Biochemist: Which surface does the binder cover? The target is a bacterial DUF169 domain-containing protein, and the design is a 92-residue minibinder.

Target sequence: MNDKKEWQEYSIVLKEWLSLEYSPVALSCLKEPFLTVEDKKLRICRAILDAGKGATLQIDKKTNACFGASWHLGFNKIDDPKIINMIKKFVVEGEKLFCSYQALDKLISQMEPVPDNSSSYFLLSPLEKAHLEPGLVILIVNAEQACRILTLAMFADGIMPKIKIGGPTCRMSIIYPLLTGELNLSFYDYTARKMCNVEKDKLLISMPYNRLPKIIENIEKCSAGKAKIEFPPEFREFLQKRLSS

Starting binder: MRFFGRKVRPAEELLKALKEILKLIDEYEEELAKELGDKRKLRNLRRRVEFLIKRFGGDVEKLERYLKYNIYTGWVLNYYVEKLLKVKKKLK

In silico complex, binder last:
Amino acid sequence: MNDKKEWQEYSIVLKEWLSLEYSPVALSCLKEPFLTVEDKKLRICRAILDAGKGATLQIDKKTNACFGASWHLGFNKIDDPKIINMIKKFVVEGEKLFCSYQALDKLISQMEPVPDNSSSYFLLSPLEKAHLEPGLVILIVNAEQACRILTLAMFADGIMPKIKIGGPTCRMSIIYPLLTGELNLSFYDYTARKMCNVEKDKLLISMPYNRLPKIIENIEKCSAGKAKIEFPPEFREFLQKRLSS
Amino acid sequence: MRFFGRKVRPAEELLKALKEILKLIDEYEEELAKELGDKRKLRNLRRRVEFLIKRFGGDVEKLERYLKYNIYTGWVLNYYVEKLLKVKKKLK
Repeated sequence: MNDKKEWQEYSIVLKEWLSLEYSPVALSCLKEPFLTVEDKKLRICRAILDAGKGATLQIDKKTNACFGASWHLGFNKIDDPKIINMIKKFVVEGEKLFCSYQALDKLISQMEPVPDNSSSYFLLSPLEKAHLEPGLVILIVNAEQACRILTLAMFADGIMPKIKIGGPTCRMSIIYPLLTGELNLSFYDYTARKMCNVEKDKLLISMPYNRLPKIIENIEKCSAGKAKIEFPPEFREFLQKRLSS
Repeated sequence: MRFFGRKVRPAEELLKALKEILKLIDEYEEELAKELGDKRKLRNLRRRVEFLIKRFGGDVEKLERYLKYNIYTGWVLNYYVEKLLKVKKKLK
């Protein structure tokens, strides 16, 4: 119950200080449904946006509408070669987003293994409305806001996140951070952008929830959190001399 | 796959193991980083363990509920507990 106040507070701080258009999205992965399972089909990449706009949503194998998520979120058996080959053929020969099966396989080999989620449920909500402690937080951002969050993530220790940007949105935004503990950036892969009508300037920053308190703690201390670089007087005079040349 | 299919320890037992793991990380950081093959993995594990101990260390029932709602955390932590406790035996 004190934790709900924290989630609400963090959502307010992030939205206000970073001027976010969407609420931070809380995600939990469950073995039992939290919501009644319905027949409505949902796409995970759209569900992230809808949760950022206030929806509480649950996606599992039965309710998943996303062709790629059947494999990349592990809803179908990962070792079924017929399904895997059909997805690869769709990408290479249908969508033509990779010139060959070899090129696509090379991308796939760089991604973490996909867990068996055939009996798992992904619960998404705005962070301020979360009913369960989130495992993951997803921020819907533009390039400026992404720069500010990444700077905040490095502010305290200078450790560069190990970003894996080139894979499918759902796998790289959800599975990769949950398995590795890394913060990640996704550009919404081009299929997801077209299928989910993603705004041209929107990106995703995702992280395990345990990384968020430090970012919040430092948001006032870091110029990227304040959205302004304010030089002390001694630096302003130095900079004016160098720039007036 | 590396993290899946493992039995999850009861929350009280897991919490004790996490506290032990944190002490092990403090004492044998270089050896553990070598065993994991990546210092980054150890750093991410430390962050996750420290968060859980701070958040749930005084309330085992709260931790147990959390693990039901965040199954990846349970899988990942049980994997590392098993792996790093084996390393502890080698260091004796």

Structural biologist: It covers the target's strand around C29 and L30, the nearby L132 to G135 loop, and a nonpolar patch of P115, L178 and L179. It extends over Y209 and N210 and several acidic residues, including D3, D157 and E182. The binder approaches mainly with helices 3, 4 and 5. All the structures and outcomes here are computed predictions about the interface, not measurements.

Biochemist: True or false: the Y69S variant, edited in the binder's helix 4, binds about as well as the starting design?

Structural biologist: True, by prediction. Y69 packs against the target's L30 and L132. Serine keeps only L132, but its backbone gains a hydrogen bond to C29, which may offset the missing ring. The starting design stays.

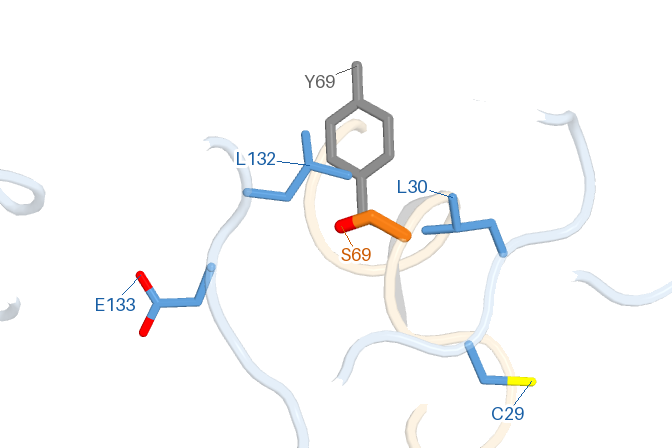
Y69S near the target's C29, L30, L132 and E133, with the old side chain gray, the new one orange and target residues blue. Here and below, any dashes link polar atoms that lie close in one sampled model; the text goes by what most predictions agree on, which may be fewer bonds.

Biochemist: Is N70A, in the loop between helices 4 and 5, expected to keep, gain or lose binding?

Structural biologist: It is expected to lose a great deal. N70 hydrogen-bonds to the target's backbone at E133 and G135. Alanine has no polar side chain to do that and only grazes C29. The binder's F3 and F4 also lose contacts, so the asparagine may help seat the wider interface.

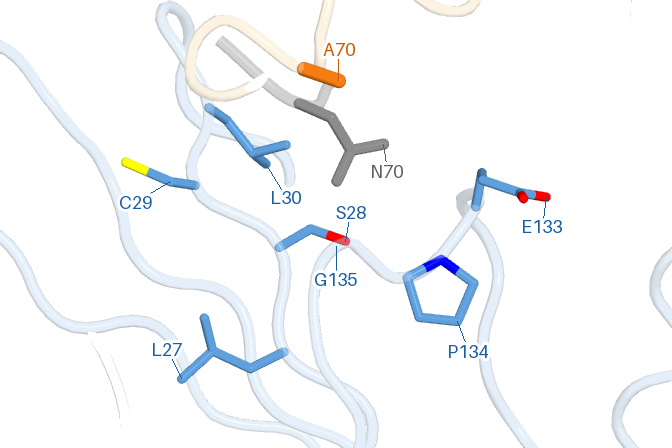
N70A with the target's C29, E133, P134 and G135.

Biochemist: Would R47E, a charge reversal in helix 3, compromise the binder's hold?

Structural biologist: Unlikely; the predicted hold stays about the same. R47 forms a salt bridge with the target's D157 but lies near the positive R211. Glutamate pairs with K214 but lies near the negative D157. In this mixed patch, either charge seems to meet both attraction and repulsion.

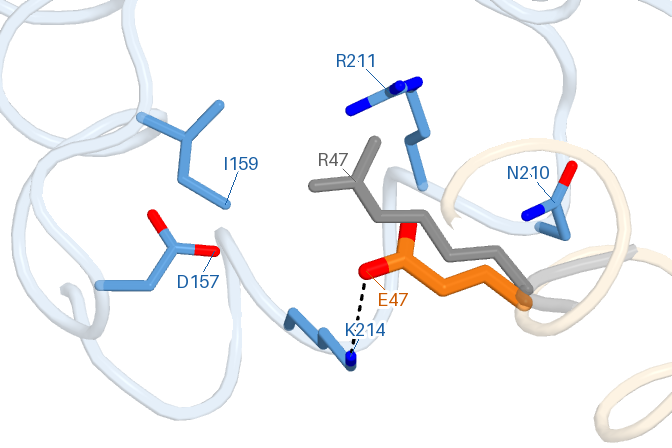
R47E among the target's D157, R211 and K214.

Biochemist: Is it true that F4M, in the N-terminal loop, leaves binding unaffected?

Structural biologist: Yes, essentially unaffected in the prediction. F4 rests on the target's P115 and L179, whereas methionine finds no lasting contact. That suggests this ring contributes little.

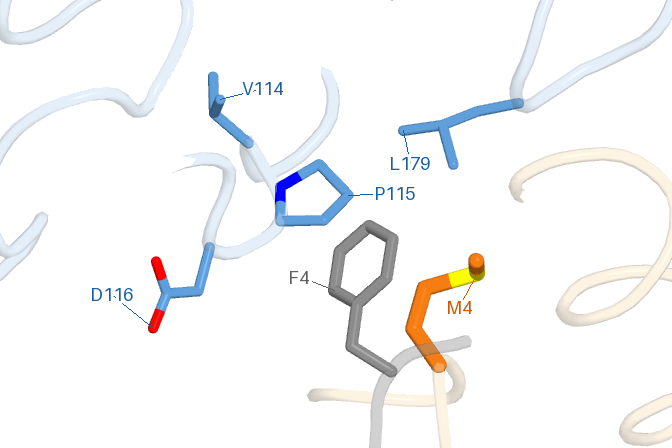
F4M near the target's P115 and L179.

Biochemist: Is binding enhanced by Y69I?

Structural biologist: Yes, it is predicted to be enhanced. Isoleucine keeps tyrosine's packing on the target's L30 and L132 and adds E133. Backbone hydrogen bonds also form from I69 to C29 and from the binder's K68 to the target's K31. Serine makes the C29 bond without a gain, so the benefit may lie in combining closer backbone pairing with retained packing. Y69I is carried forward as the best design so far.

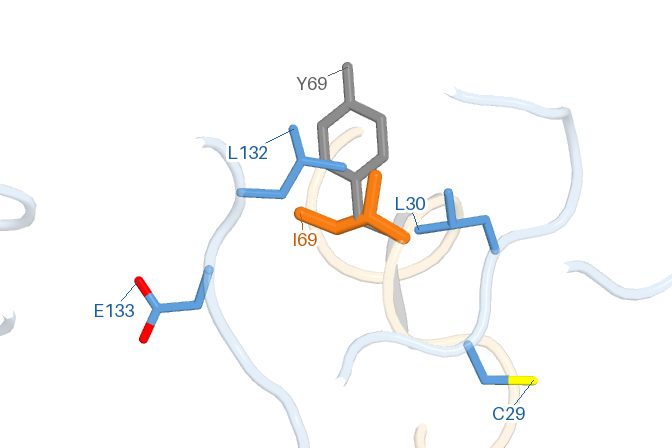
Y69I with the target's C29, L30, L132 and E133.

Biochemist: Could Y72I, in helix 5, cost the binder some grip?

Structural biologist: No, the modelled grip tightens. Tyrosine touches the target's C29, P115, L178 and L179 and hydrogen-bonds to N117. Isoleucine keeps C29 and L178, gives up the rest and reaches F122. A compact nonpolar side chain apparently fits this hydrophobic site better, even without the hydrogen bond. The binder's R55 and F56 also settle against E133. The best design so far now carries Y69I and Y72I.

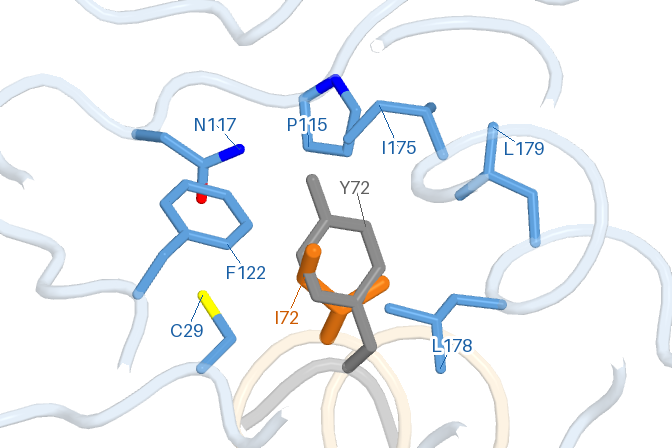
Y72I with the target's C29, P115, N117, F122, L178 and L179.

Biochemist: Suppose I claim that F51M, in helix 3, binds about as well as the best design so far. True or false?

Structural biologist: False; it is predicted to bind far worse. F51 packs against the target's Y209 and N210, and methionine retains only N210. Salt bridges from the binder's R47 to D157 and K62 to D3 disappear too. A flexible chain probably cannot replace the flat ring against Y209.

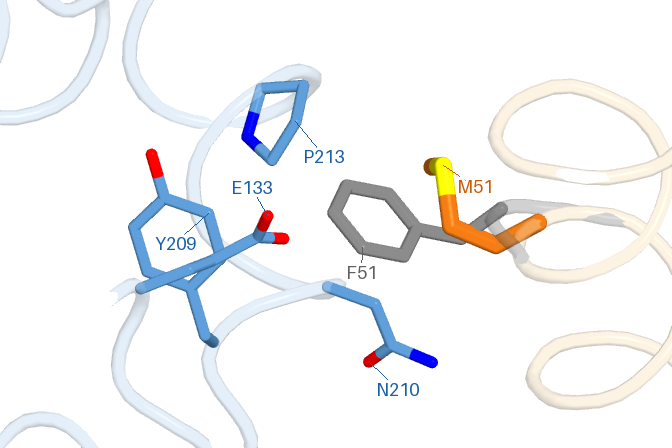
F51M beside the target's Y209, N210 and P213.

Biochemist: Should I expect I69Q to keep, gain or lose binding?

Structural biologist: It is predicted to keep it. Glutamine preserves the backbone bond to the target's C29 and the packing on L30 and L132, though it loses E133. The position evidently accepts a polar side chain, at least with I72 present. I69 stays.

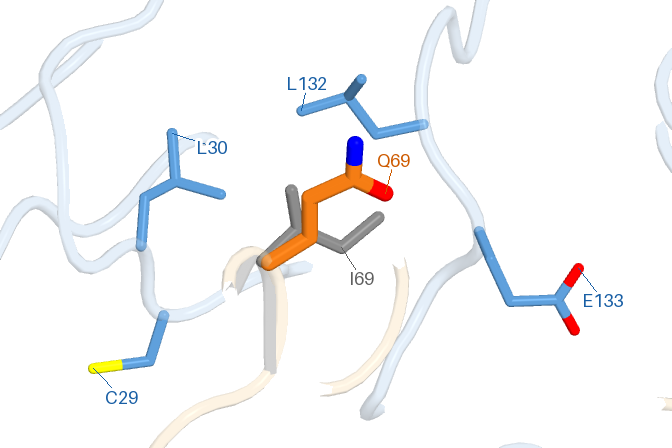
I69Q with the target's C29, L30, L132 and E133.

Biochemist: Is R40N, in helix 3, likely to weaken the hold?

Structural biologist: No, the computed hold is much the same. R40 makes a salt bridge with the target's E182, hydrogen-bonds to the M160 backbone and packs on K162. Asparagine loses M160 but still touches K162 and hydrogen-bonds to E182. A new salt bridge from the binder's D38 to K162 may help compensate.

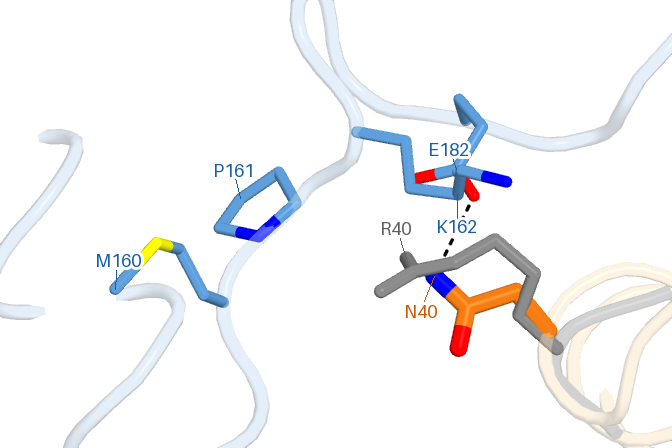
R40N near the target's M160, K162 and E182.

Biochemist: Would F56Y, also in helix 3, leave binding unaffected?

Structural biologist: Yes, the prediction hardly changes. Phenylalanine packs on the target's E133, while tyrosine hydrogen-bonds to it. The exchange may be even because the hydroxyl and carboxylate must give up water to pair.

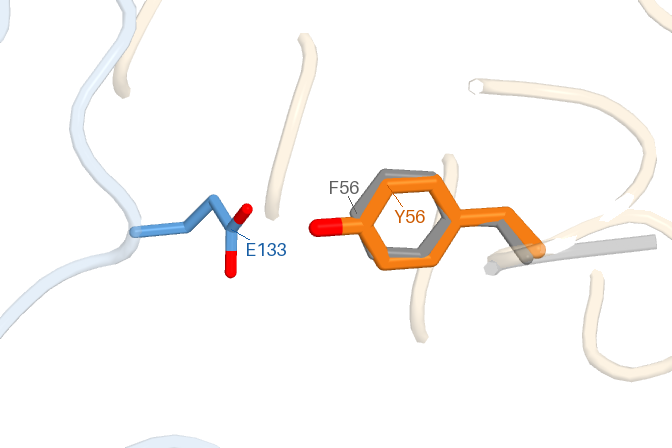
F56Y beside the target's E133.

Biochemist: Does K68R, in helix 4, enhance binding?

Structural biologist: No, predicted binding is essentially unaltered. Both residues hydrogen-bond to the target's K31 backbone to backbone, so swapping one long positive side chain for another plausibly matters little.

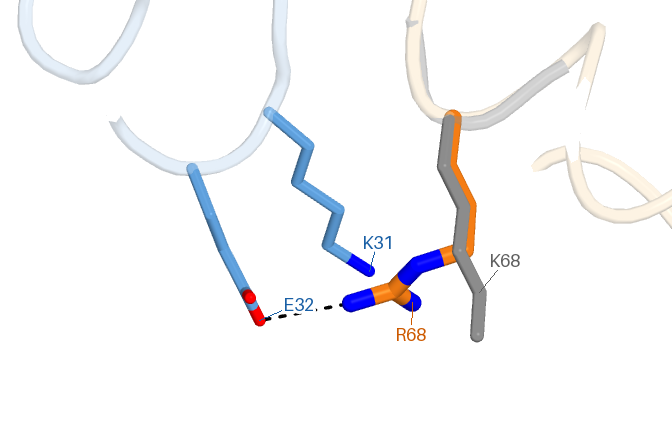
K68R near the target's K31 and E32.

Biochemist: Could I69N loosen the grip?

Structural biologist: No, the modelled grip stays about as before. Like glutamine, asparagine loses the target's E133 but keeps L30, L132 and the backbone bond to C29. Isoleucine's hydrophobicity therefore seems dispensable, and the contacts do not fully explain its earlier advantage over tyrosine. The best design so far is unchanged.

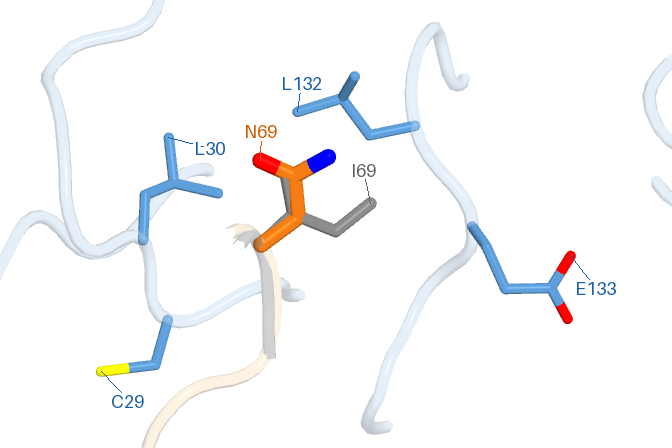
I69N with the target's C29, L30, L132 and E133.

Biochemist: True or false: I71P, at the start of helix 5, binds about as well as the best design so far?

Structural biologist: False; predicted binding is much weaker. I71 makes a backbone hydrogen bond with the target's C29 and packs on C29, L30, K31 and S120. Proline keeps only the K31 contact, and the backbone bonds from the binder's K68 and I69 vanish as well. With no amide hydrogen and a rigid ring, it probably disrupts pairing along this whole stretch.

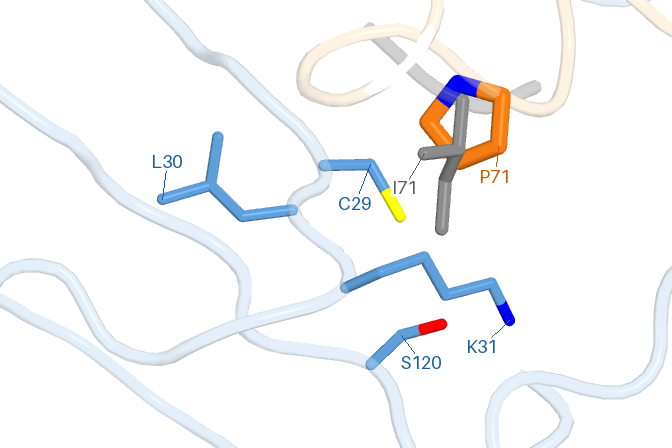
I71P with the target's C29, L30, K31 and S120.

Biochemist: What is the expectation for Y66E in helix 4: binding kept, gained or lost?

Structural biologist: Lost, and by a wide margin in the prediction. Y66 lies against the target's E133, whereas glutamate scarcely reaches L132 or E133. The binder's N70 also loses a backbone bond to C29. Removing the ring and putting a negative charge near E133 could both contribute, and this variant cannot separate them.

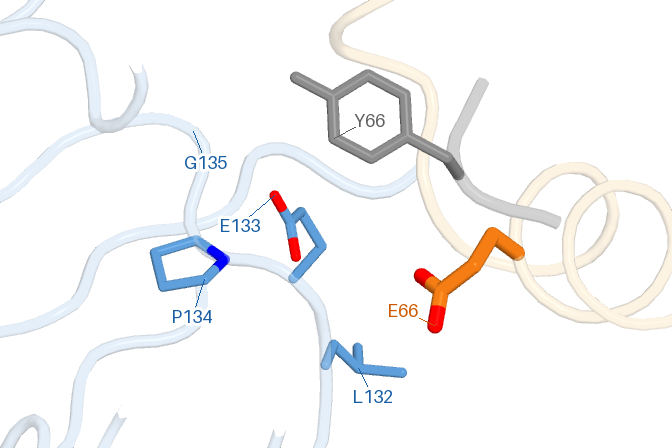
Y66E by the target's L132, E133, P134 and G135.

Biochemist: Would T73I, in helix 5, compromise the hold?

Structural biologist: Probably not; the predicted hold is about level. Threonine just brushes the target's L178, while isoleucine packs on L178 and G135. The contacts do not explain why this extra packing brings no clear gain, and T73 stays.

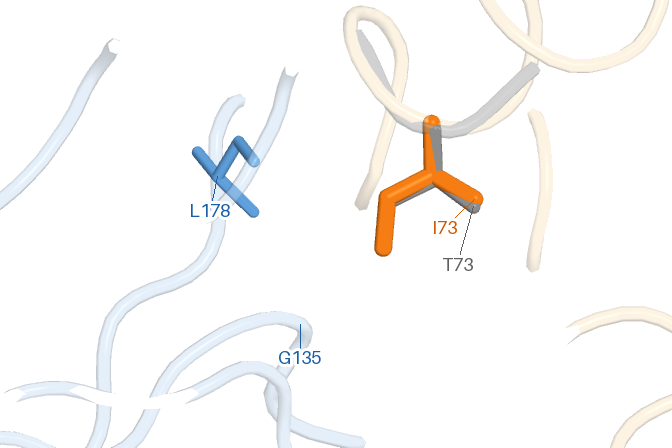
T73I near the target's G135 and L178.

Biochemist: Is it true that F51R, in helix 3, leaves binding unaffected?

Structural biologist: No, predicted binding drops sharply. The variant cannot be placed on the target reliably, so its contacts are unknown. Taken with the methionine result, this suggests that the target's Y209 and N210 suit an aromatic ring better than a long, flexible side chain, charged or not.

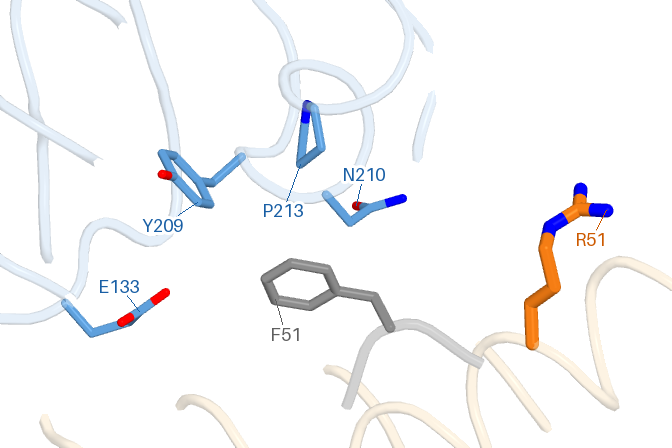
F51R, laid onto the earlier design's pose, near the target's Y209, N210 and P213.

Biochemist: Which design comes out best overall?

Structural biologist: The one carrying Y69I and Y72I. It is predicted to bind better than the starting design, and its interface is modelled with confidence.

Final binder: MRFFGRKVRPAEELLKALKEILKLIDEYEEELAKELGDKRKLRNLRRRVEFLIKRFGGDVEKLERYLKINIITGWVLNYYVEKLLKVKKKLK

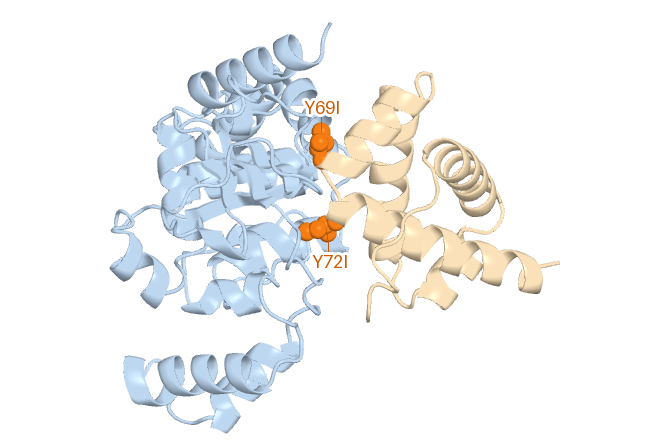
The whole final complex, with the target pale blue, the binder pale orange and the side chains changed by Y69I and Y72I as orange spheres.

Biochemist: So what does this target want from a binder?

Structural biologist: The predictions favor backbone pairing between binder residues 68 to 71 and the target's C29 and K31, supported by well-fitted side chains. Position 70 favors asparagine, which bonds to the target's backbone at E133 and G135. Position 71 favors a residue like isoleucine, offering both a backbone amide hydrogen and nonpolar packing. At 72, isoleucine against the target's C29, F122 and L178 does better than tyrosine. It also does better at 69, where glutamine and asparagine are about as good. Aromatic rings are favored at 51, against the target's Y209 and N210, and at 66, against E133.

Binder positions 4, 40, 47, 56, 68 and 73 each tolerate the one edit tried, so a new salt bridge or extra packing need not improve predicted binding. The predictions argue against alanine at 70, proline at 71, glutamate at 66, and methionine or arginine in place of the ring at 51.